User: The target is a phosphoesterase from Candidatus Paceibacterota.

Target sequence: MKFAILSDSHDRWDLLDTAVTMANEANCAVLLHAGDLVGLAGIDVLAKFVGDVYFIWGNNETEQKTFADSMGAFDNLHLAGGTLDTTIGVTTVFMNHYPEVAQAAFSLEIHDLVVHGHSHEYQVKKLDKRFLINPGELCGRKTGVSTFVTFDAEEKSVERMELGL

Starting minibinder: EKKEKRKKLFKLFVKIYDEAFEYFRDNGLEIDLMAVYFDDDDDELVIVFLVVYDDEDDGEEEVFLFVITIKNDKVFSEVYNIN

Here is the predicted structure of the unmutated complex.
């Protein structure tokens, strides 16, 4: 099972659209977005992903009720709240926007995949068969580089995908 | 054993984190996470939120640290005004 892992797309809905297209073309089964989607336009873009999308709140989403209602219009979009803690296929997944929460979860060694955002810094840490991933920022505003990640849960491999700004 | 105790503590933390996060967001408060850590000496988990409240009546922003401590399956909270 291959995961597309995105975060911090903010107002760059064009880059989000490119990433979703690339995730579909890569045959990702699931898309994870670690928060800071920010605007309602991003919801329509996420809905173009063929598989299931799991989204959690970042620190910059406004008007959460309207946001949740808009996501509910699409059968493939799943708003998990502040934290995703579930099994997808055979992969145990923990996702929270904040690096501090994700690092605490990773230290407990109970999830195969731990995902976060917020810092906008691409980072992959592997300990045995477990991963801690920040996919970097899609918006590219803070670092000057737009990235997302594909994770292959069977091969235990991570690919960094870089987009043109 | 310490690892199992930390796992139980973390599960309670996630539940309380989600409830606190929703509470602040539902009430229109600006929040950000400042820290999460285990205190090995006291077997506790500490969460620190920065919370900003904008009082519409006087236009002043009030800034708080909202500190949640989870120890021995109990939850404690403290609020510090840092204006």
């Amino acid at each position: 099972m291959k995961f597309a892992i995105l975060s911090d797309s903010h107002d760059r809905w064009d880059l989000l659209d490119t990433a979703v297209t690339m995730a579909n073309e890569a045959n990702c089964a699931v898309l994870l977005h670690a928060g800071d989607l920010v605007g309602l336009a991003g919801i329509d873009v996420l809905a173009k992903f063929v598989g299931d999308v799991y989204f959690i709140w970042g620190n910059n989403e406004t008007e959460q009720k309207t946001f949740a209602d808009s996501m509910g219009a699409f059968d493939n979009l799943h708003l998990a709240g502040g934290t995703l803690d579930t099994t997808i296929g055979v992969t145990t997944v923990f996702m929270n926007h904040y690096p501090e929460v994700a690092q605490a979860a990773f230290s407990l060694e109970i999830h195969d995949l731990v995902v976060h955002g917020h810092s906008h810094e691409y980072q992959v840490k592997k300990l045995d068969k477990r991963f801690l991933i920040n996919p970097g920022e899609l918006c590219g505003r803070k670092t000057g580089v737009s990235t997302f990640v594909t994770f292959d849960a069977e091969e235990k491999s991570v690919e960094r995908m870089e987009l043109g700004l | 054993e310490k690892k199992e105790k930390r796992k139980k503590l973390f599960k309670l933390f996630v539940k309380i984190y989600d409830e606190a996060f929703e509470y602040f967001r539902d009430n229109g408060l600006e929040i950000d996470l400042m820290a999460v850590y285990f205190d090995d000496d006291d077997d506790e988990l500490v969460i620190v939120f920065l919370v900003v409240y904008d009082d519409e009546d006087d236009g002043e922003e009030e800034v708080f640290l909202f500190v949640i401590t989870i120890k021995n399956d109990k939850v404690f909270s403290e609020v510090y005004n840092i204006n």

Every structure and effect described here comes from computational prediction rather than measurement.

The first round puts threonine in place of the binder's Val14 and leucine in place of its Tyr17. What is the predicted consequence for binding?

Reply: Essentially unaltered binding. On the binder's first helix, Val14 rests against target Thr83 and Phe94, and Tyr17 against target Gly82, Asn96 and Tyr98. The variant cannot be placed reliably, so its contacts are unknown. The starting design remains the template, the best design so far, on which each change is made.

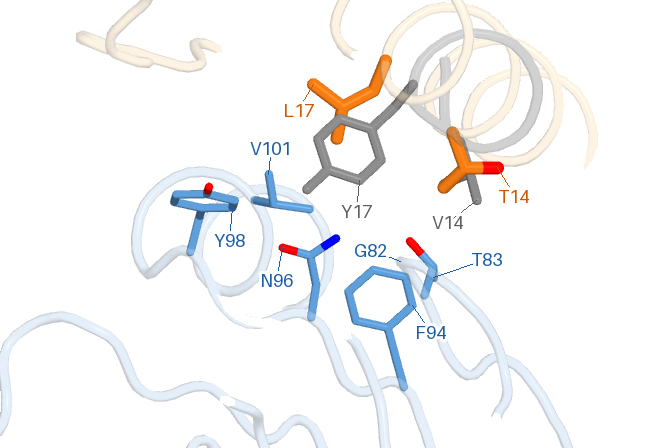
Threonine in place of Val14 and leucine in place of Tyr17 near target Thr83, Phe94 and Tyr98, with old side chains gray, new ones orange and target residues blue. These views use one predicted model apiece and draw its polar contacts as dashes; some don't hold up in repeat predictions, and the text doesn't count them.

User: With lysine in place of Val14, is the binder predicted to retain less affinity than the template?

Reply: Yes, it is expected to retain less. No dependable pose emerges, but a long, charged side chain probably suits target Phe94 less well than compact, nonpolar valine.

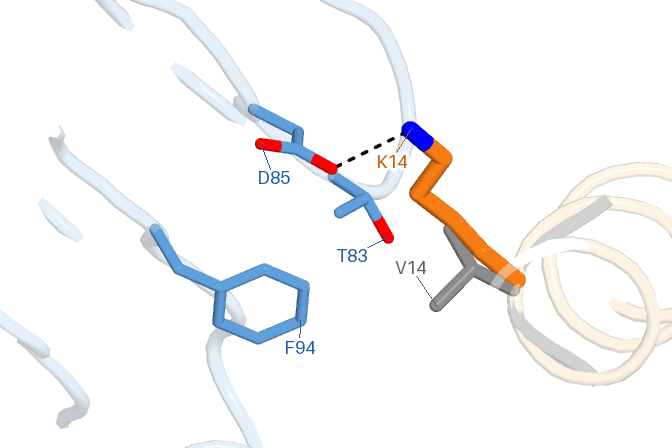
Lysine in place of Val14, with target Thr83, Asp85 and Phe94.

User: Is complex formation favoured or disfavoured by tyrosine in place of Asp18?

Reply: Neither; predicted formation is about the same. Asp18, on the binder's first helix, hydrogen bonds to the backbone and side chain of target Thr83. The tyrosine variant's placement is uncertain, so contacts cannot explain the tolerance. Aspartate stays.

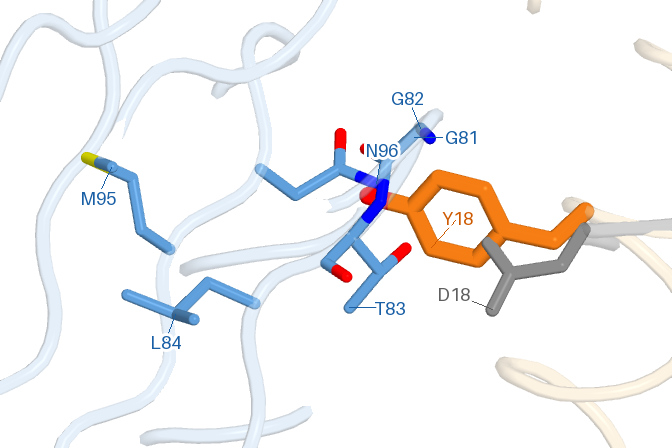
Tyrosine in place of Asp18, overlaid on the template's pose near target Gly82, Thr83 and Asn96.

User: Assume proline in place of Tyr17. Is binding predicted to drop?

Reply: Yes, it is predicted to drop. Proline removes the ring lying against target Asn96 and Tyr98, and it lacks the backbone hydrogen that helps hold a helix together. Either could matter, though there is no trustworthy pose to check.

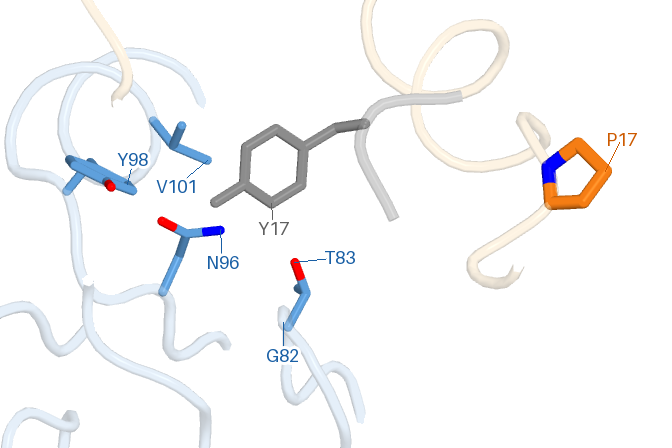
Proline in place of Tyr17, overlaid on the template's pose near target Gly82, Asn96 and Tyr98.

User: For tyrosine in place of Arg25, which way does binding move, if at all?

Reply: Neither way, in the prediction. From the binder's first helix, Arg25 hydrogen bonds to the backbone of target loop residues Gly58 and Glu61 and leans on target Gln64. Tyrosine keeps the latter two contacts, which may suffice. The template is unchanged.

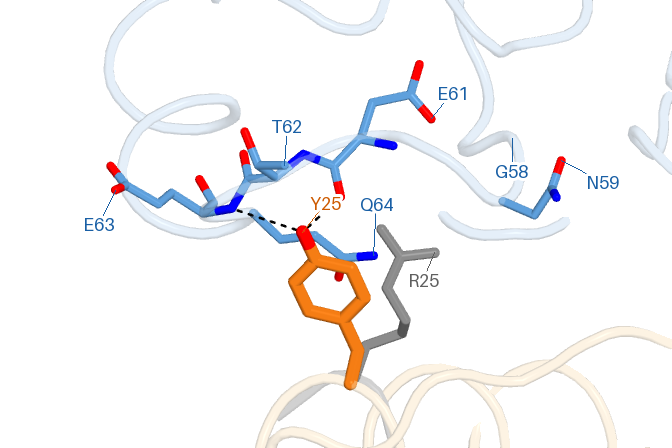
Tyrosine in place of Arg25, with target Gly58, Glu61 and Gln64.

User: Summarise the effect of threonine in place of Arg25 together with arginine in place of Val36.

Reply: Reduced binding is predicted. Val36, on the binder's first strand, sits against target Glu100. Arginine might seem a natural partner for that acid, but the variant has no reliable pose to show such pairing, and neither change can be blamed alone.

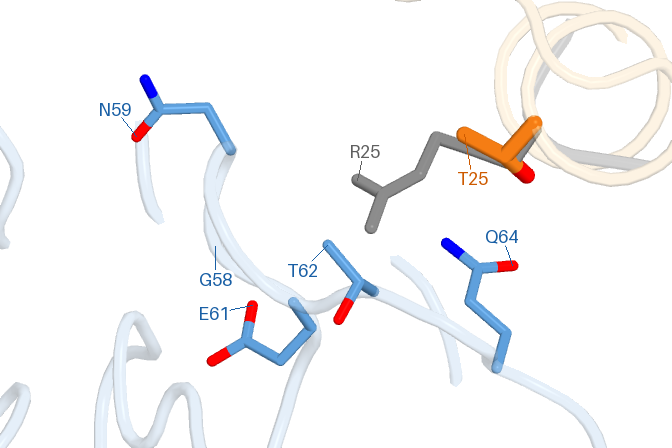
Threonine in place of Arg25, overlaid on the template's pose near target Gly58, Glu61 and Gln64.

User: Does asparagine in place of Arg25 leave less affinity than the template has?

Reply: No, predicted affinity is about the same. Asparagine gives up the bonds to the target loop but touches and hydrogen bonds to target Gln64, while binder Asp32 settles against target Tyr98. These gains may offset the loss. Arginine stays.

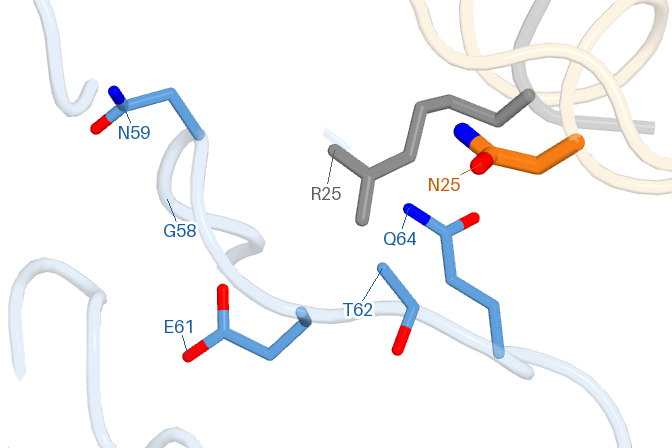
Asparagine in place of Arg25, with target Gly58, Glu61 and Gln64.

User: Does serine in place of Val14 favour or disfavour the complex?

Reply: It is predicted to disfavour it. The new contacts are uncertain, but serine offers little nonpolar surface to target Thr83 and Phe94. Threonine, tolerated in the first round's pair, keeps valine's branched shape, which suggests that shape matters here.

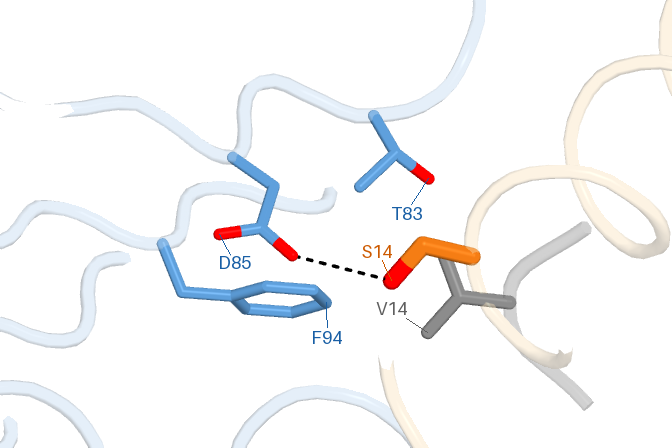
Serine in place of Val14, with target Thr83, Asp85 and Phe94.

User: Suppose the binder has valine in place of Leu33. Is binding predicted to drop?

Reply: No, it is predicted to rise greatly, and this variant becomes the template. Leu33, on the binder's first strand, touches only target Tyr98, whereas valine also meets Glu100. Nearby, the backbone of binder Ile31 gains a hydrogen bond to target Tyr98, binder Asp32 switches its hydrogen bond from target Tyr98 to His118, and binder Val36 reaches target Val101. Valine is shorter and well suited to strands, so it may let this whole stretch sit more snugly.

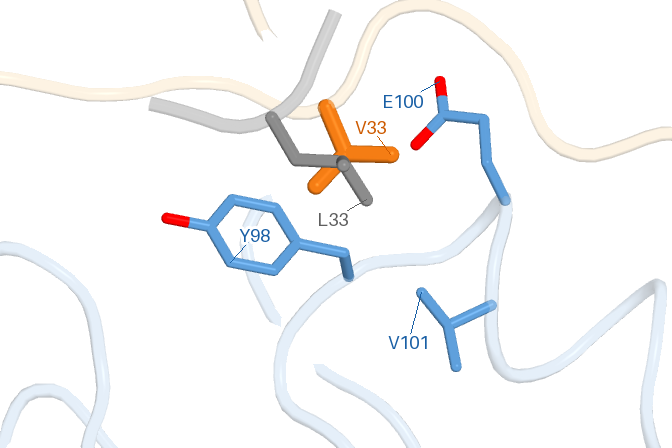
Valine in place of Leu33, with target Tyr98, Glu100 and Val101.

User: For tryptophan in place of Phe13 plus glutamate in place of Val33, indicate the direction of any shift in binding.

Reply: Sharply downward: predicted binding deteriorates, and no credible pose remains. Phe13, on the binder's first helix, touches target Val101, where tryptophan may be too bulky. Glutamate would bring a negative charge beside target Glu100. Both explanations are plausible, and this round cannot separate them.

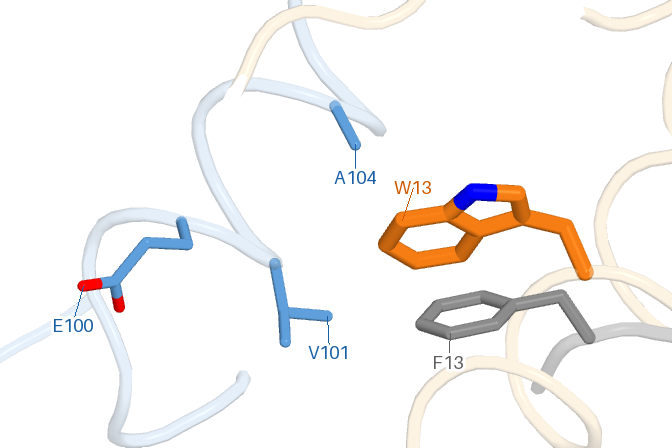
Tryptophan in place of Phe13, with target Glu100, Val101 and Ala104.

User: What is the binding consequence of serine in place of Tyr17?

Reply: Weaker predicted binding. In this template the tyrosine lies across target Asn96, Tyr98 and Val101, while serine makes no lasting contact. Binder Phe21 also loses target Trp57, and binder Asp18 and Ile31 each lose a hydrogen bond. New contacts with target Gly82 and Gly58 apparently do not compensate. Since leucine is tolerated in the first round's pair, nonpolar bulk may be what counts.

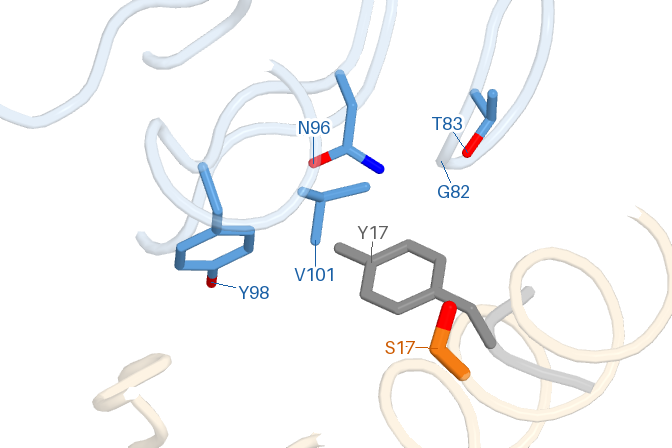
Serine in place of Tyr17, with target Asn96, Tyr98 and Val101.

User: With isoleucine in place of Lys7, does the binder retain less affinity than the template?

Reply: No, it is predicted to hold more, and the change joins the template. Lys7, on the binder's first helix, touches target Ile110; isoleucine touches both Leu108 and Ile110. A branched hydrocarbon probably matches this greasy patch better than a chain ending in a charge.

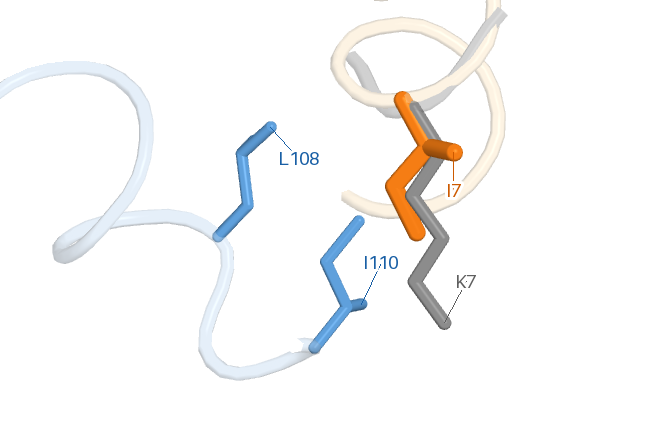
Isoleucine in place of Lys7, with target Leu108 and Ile110.

User: On this template, is complex formation favoured or disfavoured by tyrosine in place of Arg25?

Reply: Neither, as modelled. Arginine's hydrogen bond to the backbone of target Glu61 gives way to backbone bonds and packing at Glu63 and Gln64, and binder Val33 picks up contact with target Glu100. It looks like an even trade, and the change is not kept.

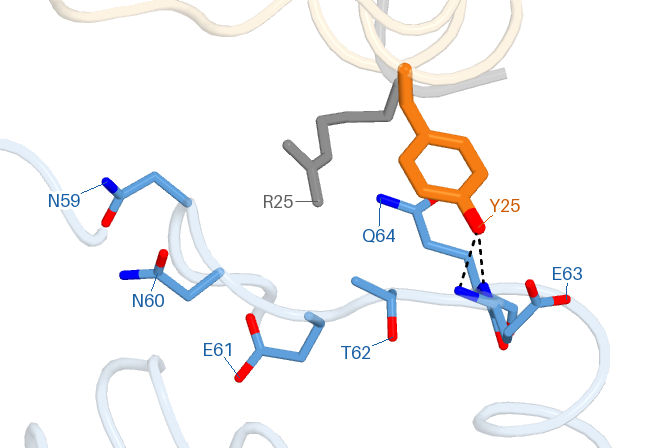
Tyrosine in place of Arg25, with target Glu61, Glu63 and Gln64.

User: Assume asparagine in place of Phe13. Is binding expected to fall?

Reply: Yes, it is expected to fall. The phenylalanine ring rests on target Val101, whereas the smaller, polar asparagine finds no consistent partner. Losing that nonpolar contact may be the cause, though asparagine is also less suited to a helix.

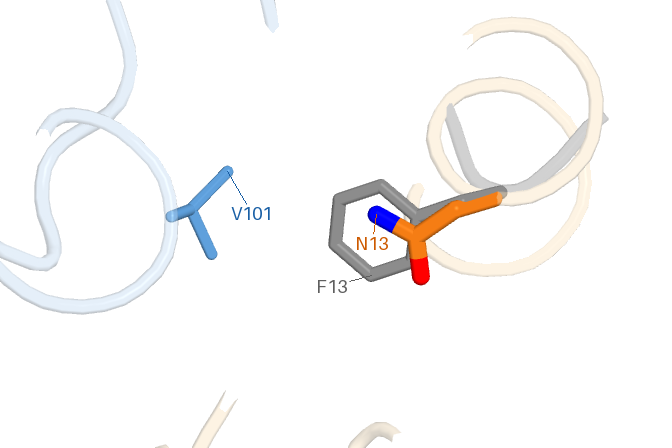
Asparagine in place of Phe13, with target Val101.

User: With lysine in place of Arg25 and tryptophan in place of Leu45, which way does binding go, if either?

Reply: Upward: predicted binding improves, and both changes enter the template. Lysine keeps arginine's contacts with target Glu61 and Gln64 and adds a hydrogen bond to the backbone of Asn59. Leu45, on the binder's second strand, has no stable contact with the target, but tryptophan reaches its Ala104 and Leu108.

Elsewhere, binder Tyr17 trades target Gly82 for Val101, and binder Val33 gains target Glu100, while binder Phe13 and Phe38 lose target Val101 and Leu108 respectively. The large ring plausibly covers the target's nonpolar helix face better, but neither change is tested alone, so the credit belongs to the pair.

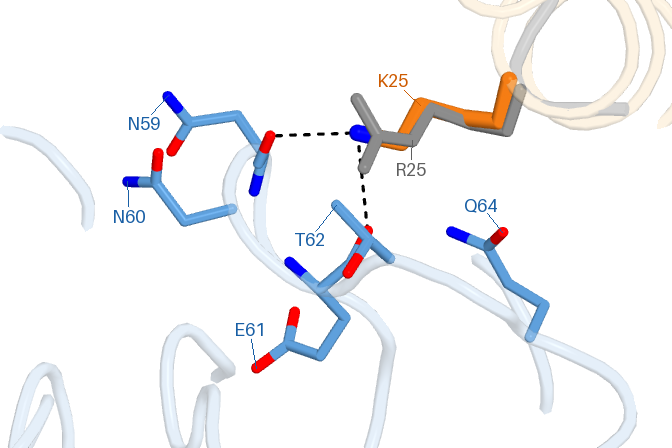
Lysine in place of Arg25, with target Asn59, Glu61 and Gln64.

User: Summarise what histidine in place of Asp18 does to binding.

Reply: Greatly reduced binding is predicted. Aspartate's hydrogen bonds to target Thr83 vanish, and histidine only grazes target Gly81 and Gly82. Those bonds seem valuable in this template. However, tyrosine here makes little difference to the starting design, so the cost may depend on the replacement or on the surrounding interface.

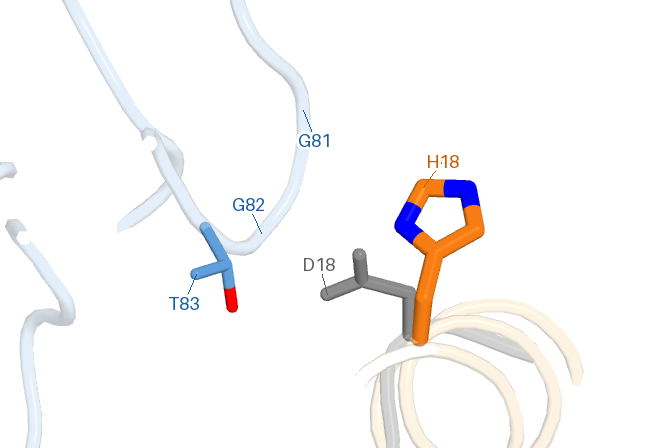
Histidine in place of Asp18, with target Gly81, Gly82 and Thr83.

User: Does leucine in place of Lys5 leave less affinity than the template has?

Reply: No, computed affinity stays about level. Neither side chain engages the target from this spot on the binder's first helix, which probably explains the indifference. Binder Asp18 gains a contact with target Gly82 without evident benefit, and lysine stays.

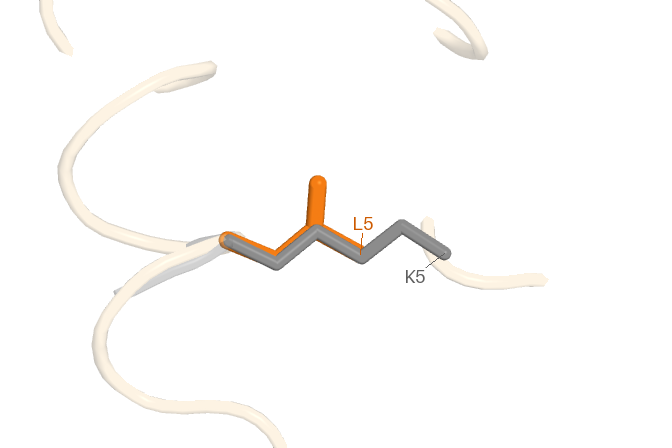
Leucine in place of Lys5, with no target residue near enough to show.

User: Which design comes out best overall?

Reply: The one with isoleucine in place of Lys7, lysine in place of Arg25, valine in place of Leu33 and tryptophan in place of Leu45. It is predicted to bind far better than the starting design, and its interface is modelled with confidence.

Final sequence: EKKEKRIKLFKLFVKIYDEAFEYFKDNGLEIDVMAVYFDDDDDEWVIVFLVVYDDEDDGEEEVFLFVITIKNDKVFSEVYNIN

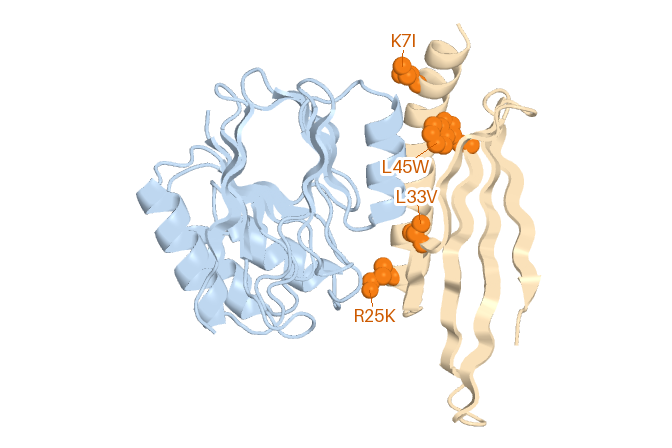
The whole final complex, with the target pale blue, the binder pale orange and the side chains that differ from the start as orange spheres.

User: What does this target want from a binder?

Reply: The predictions favour a helix with a broad nonpolar face. Binder Ile7 meets target Leu108 and Ile110, and the ring of binder Phe10 covers target Phe94, Ala104, Ala105 and Leu108. Binder position 14 suits a small branched side chain against target Thr83 and Phe94, while bulky binder Tyr17 and Phe21 together cover target Trp57, Asn96, Tyr98 and Val101.

On the binder's strands, they favour compact Val33 against target Tyr98 and Glu100, the largest gain from a single change. Binder Val36 and Trp45 extend the packing along the target helix, the tryptophan being supported only in combination with Lys25.

Polar contacts complete the interface: binder Asp18 with target Thr83, binder Lys3 with target Glu109, binder Asp32 with target His118, and the binder's Ile31 backbone with target Tyr98. Binder position 25 accepts several hydrogen bonding side chains near target Glu61 and Gln64.

In the binder, the predictions argue against lysine or serine at 14, serine or proline at 17, histidine at 18, and asparagine at 13, although Phe13 has no steady target contact in the final design. Tryptophan at 13 with glutamate at 33, and threonine at 25 with arginine at 36, are disfavoured as pairs.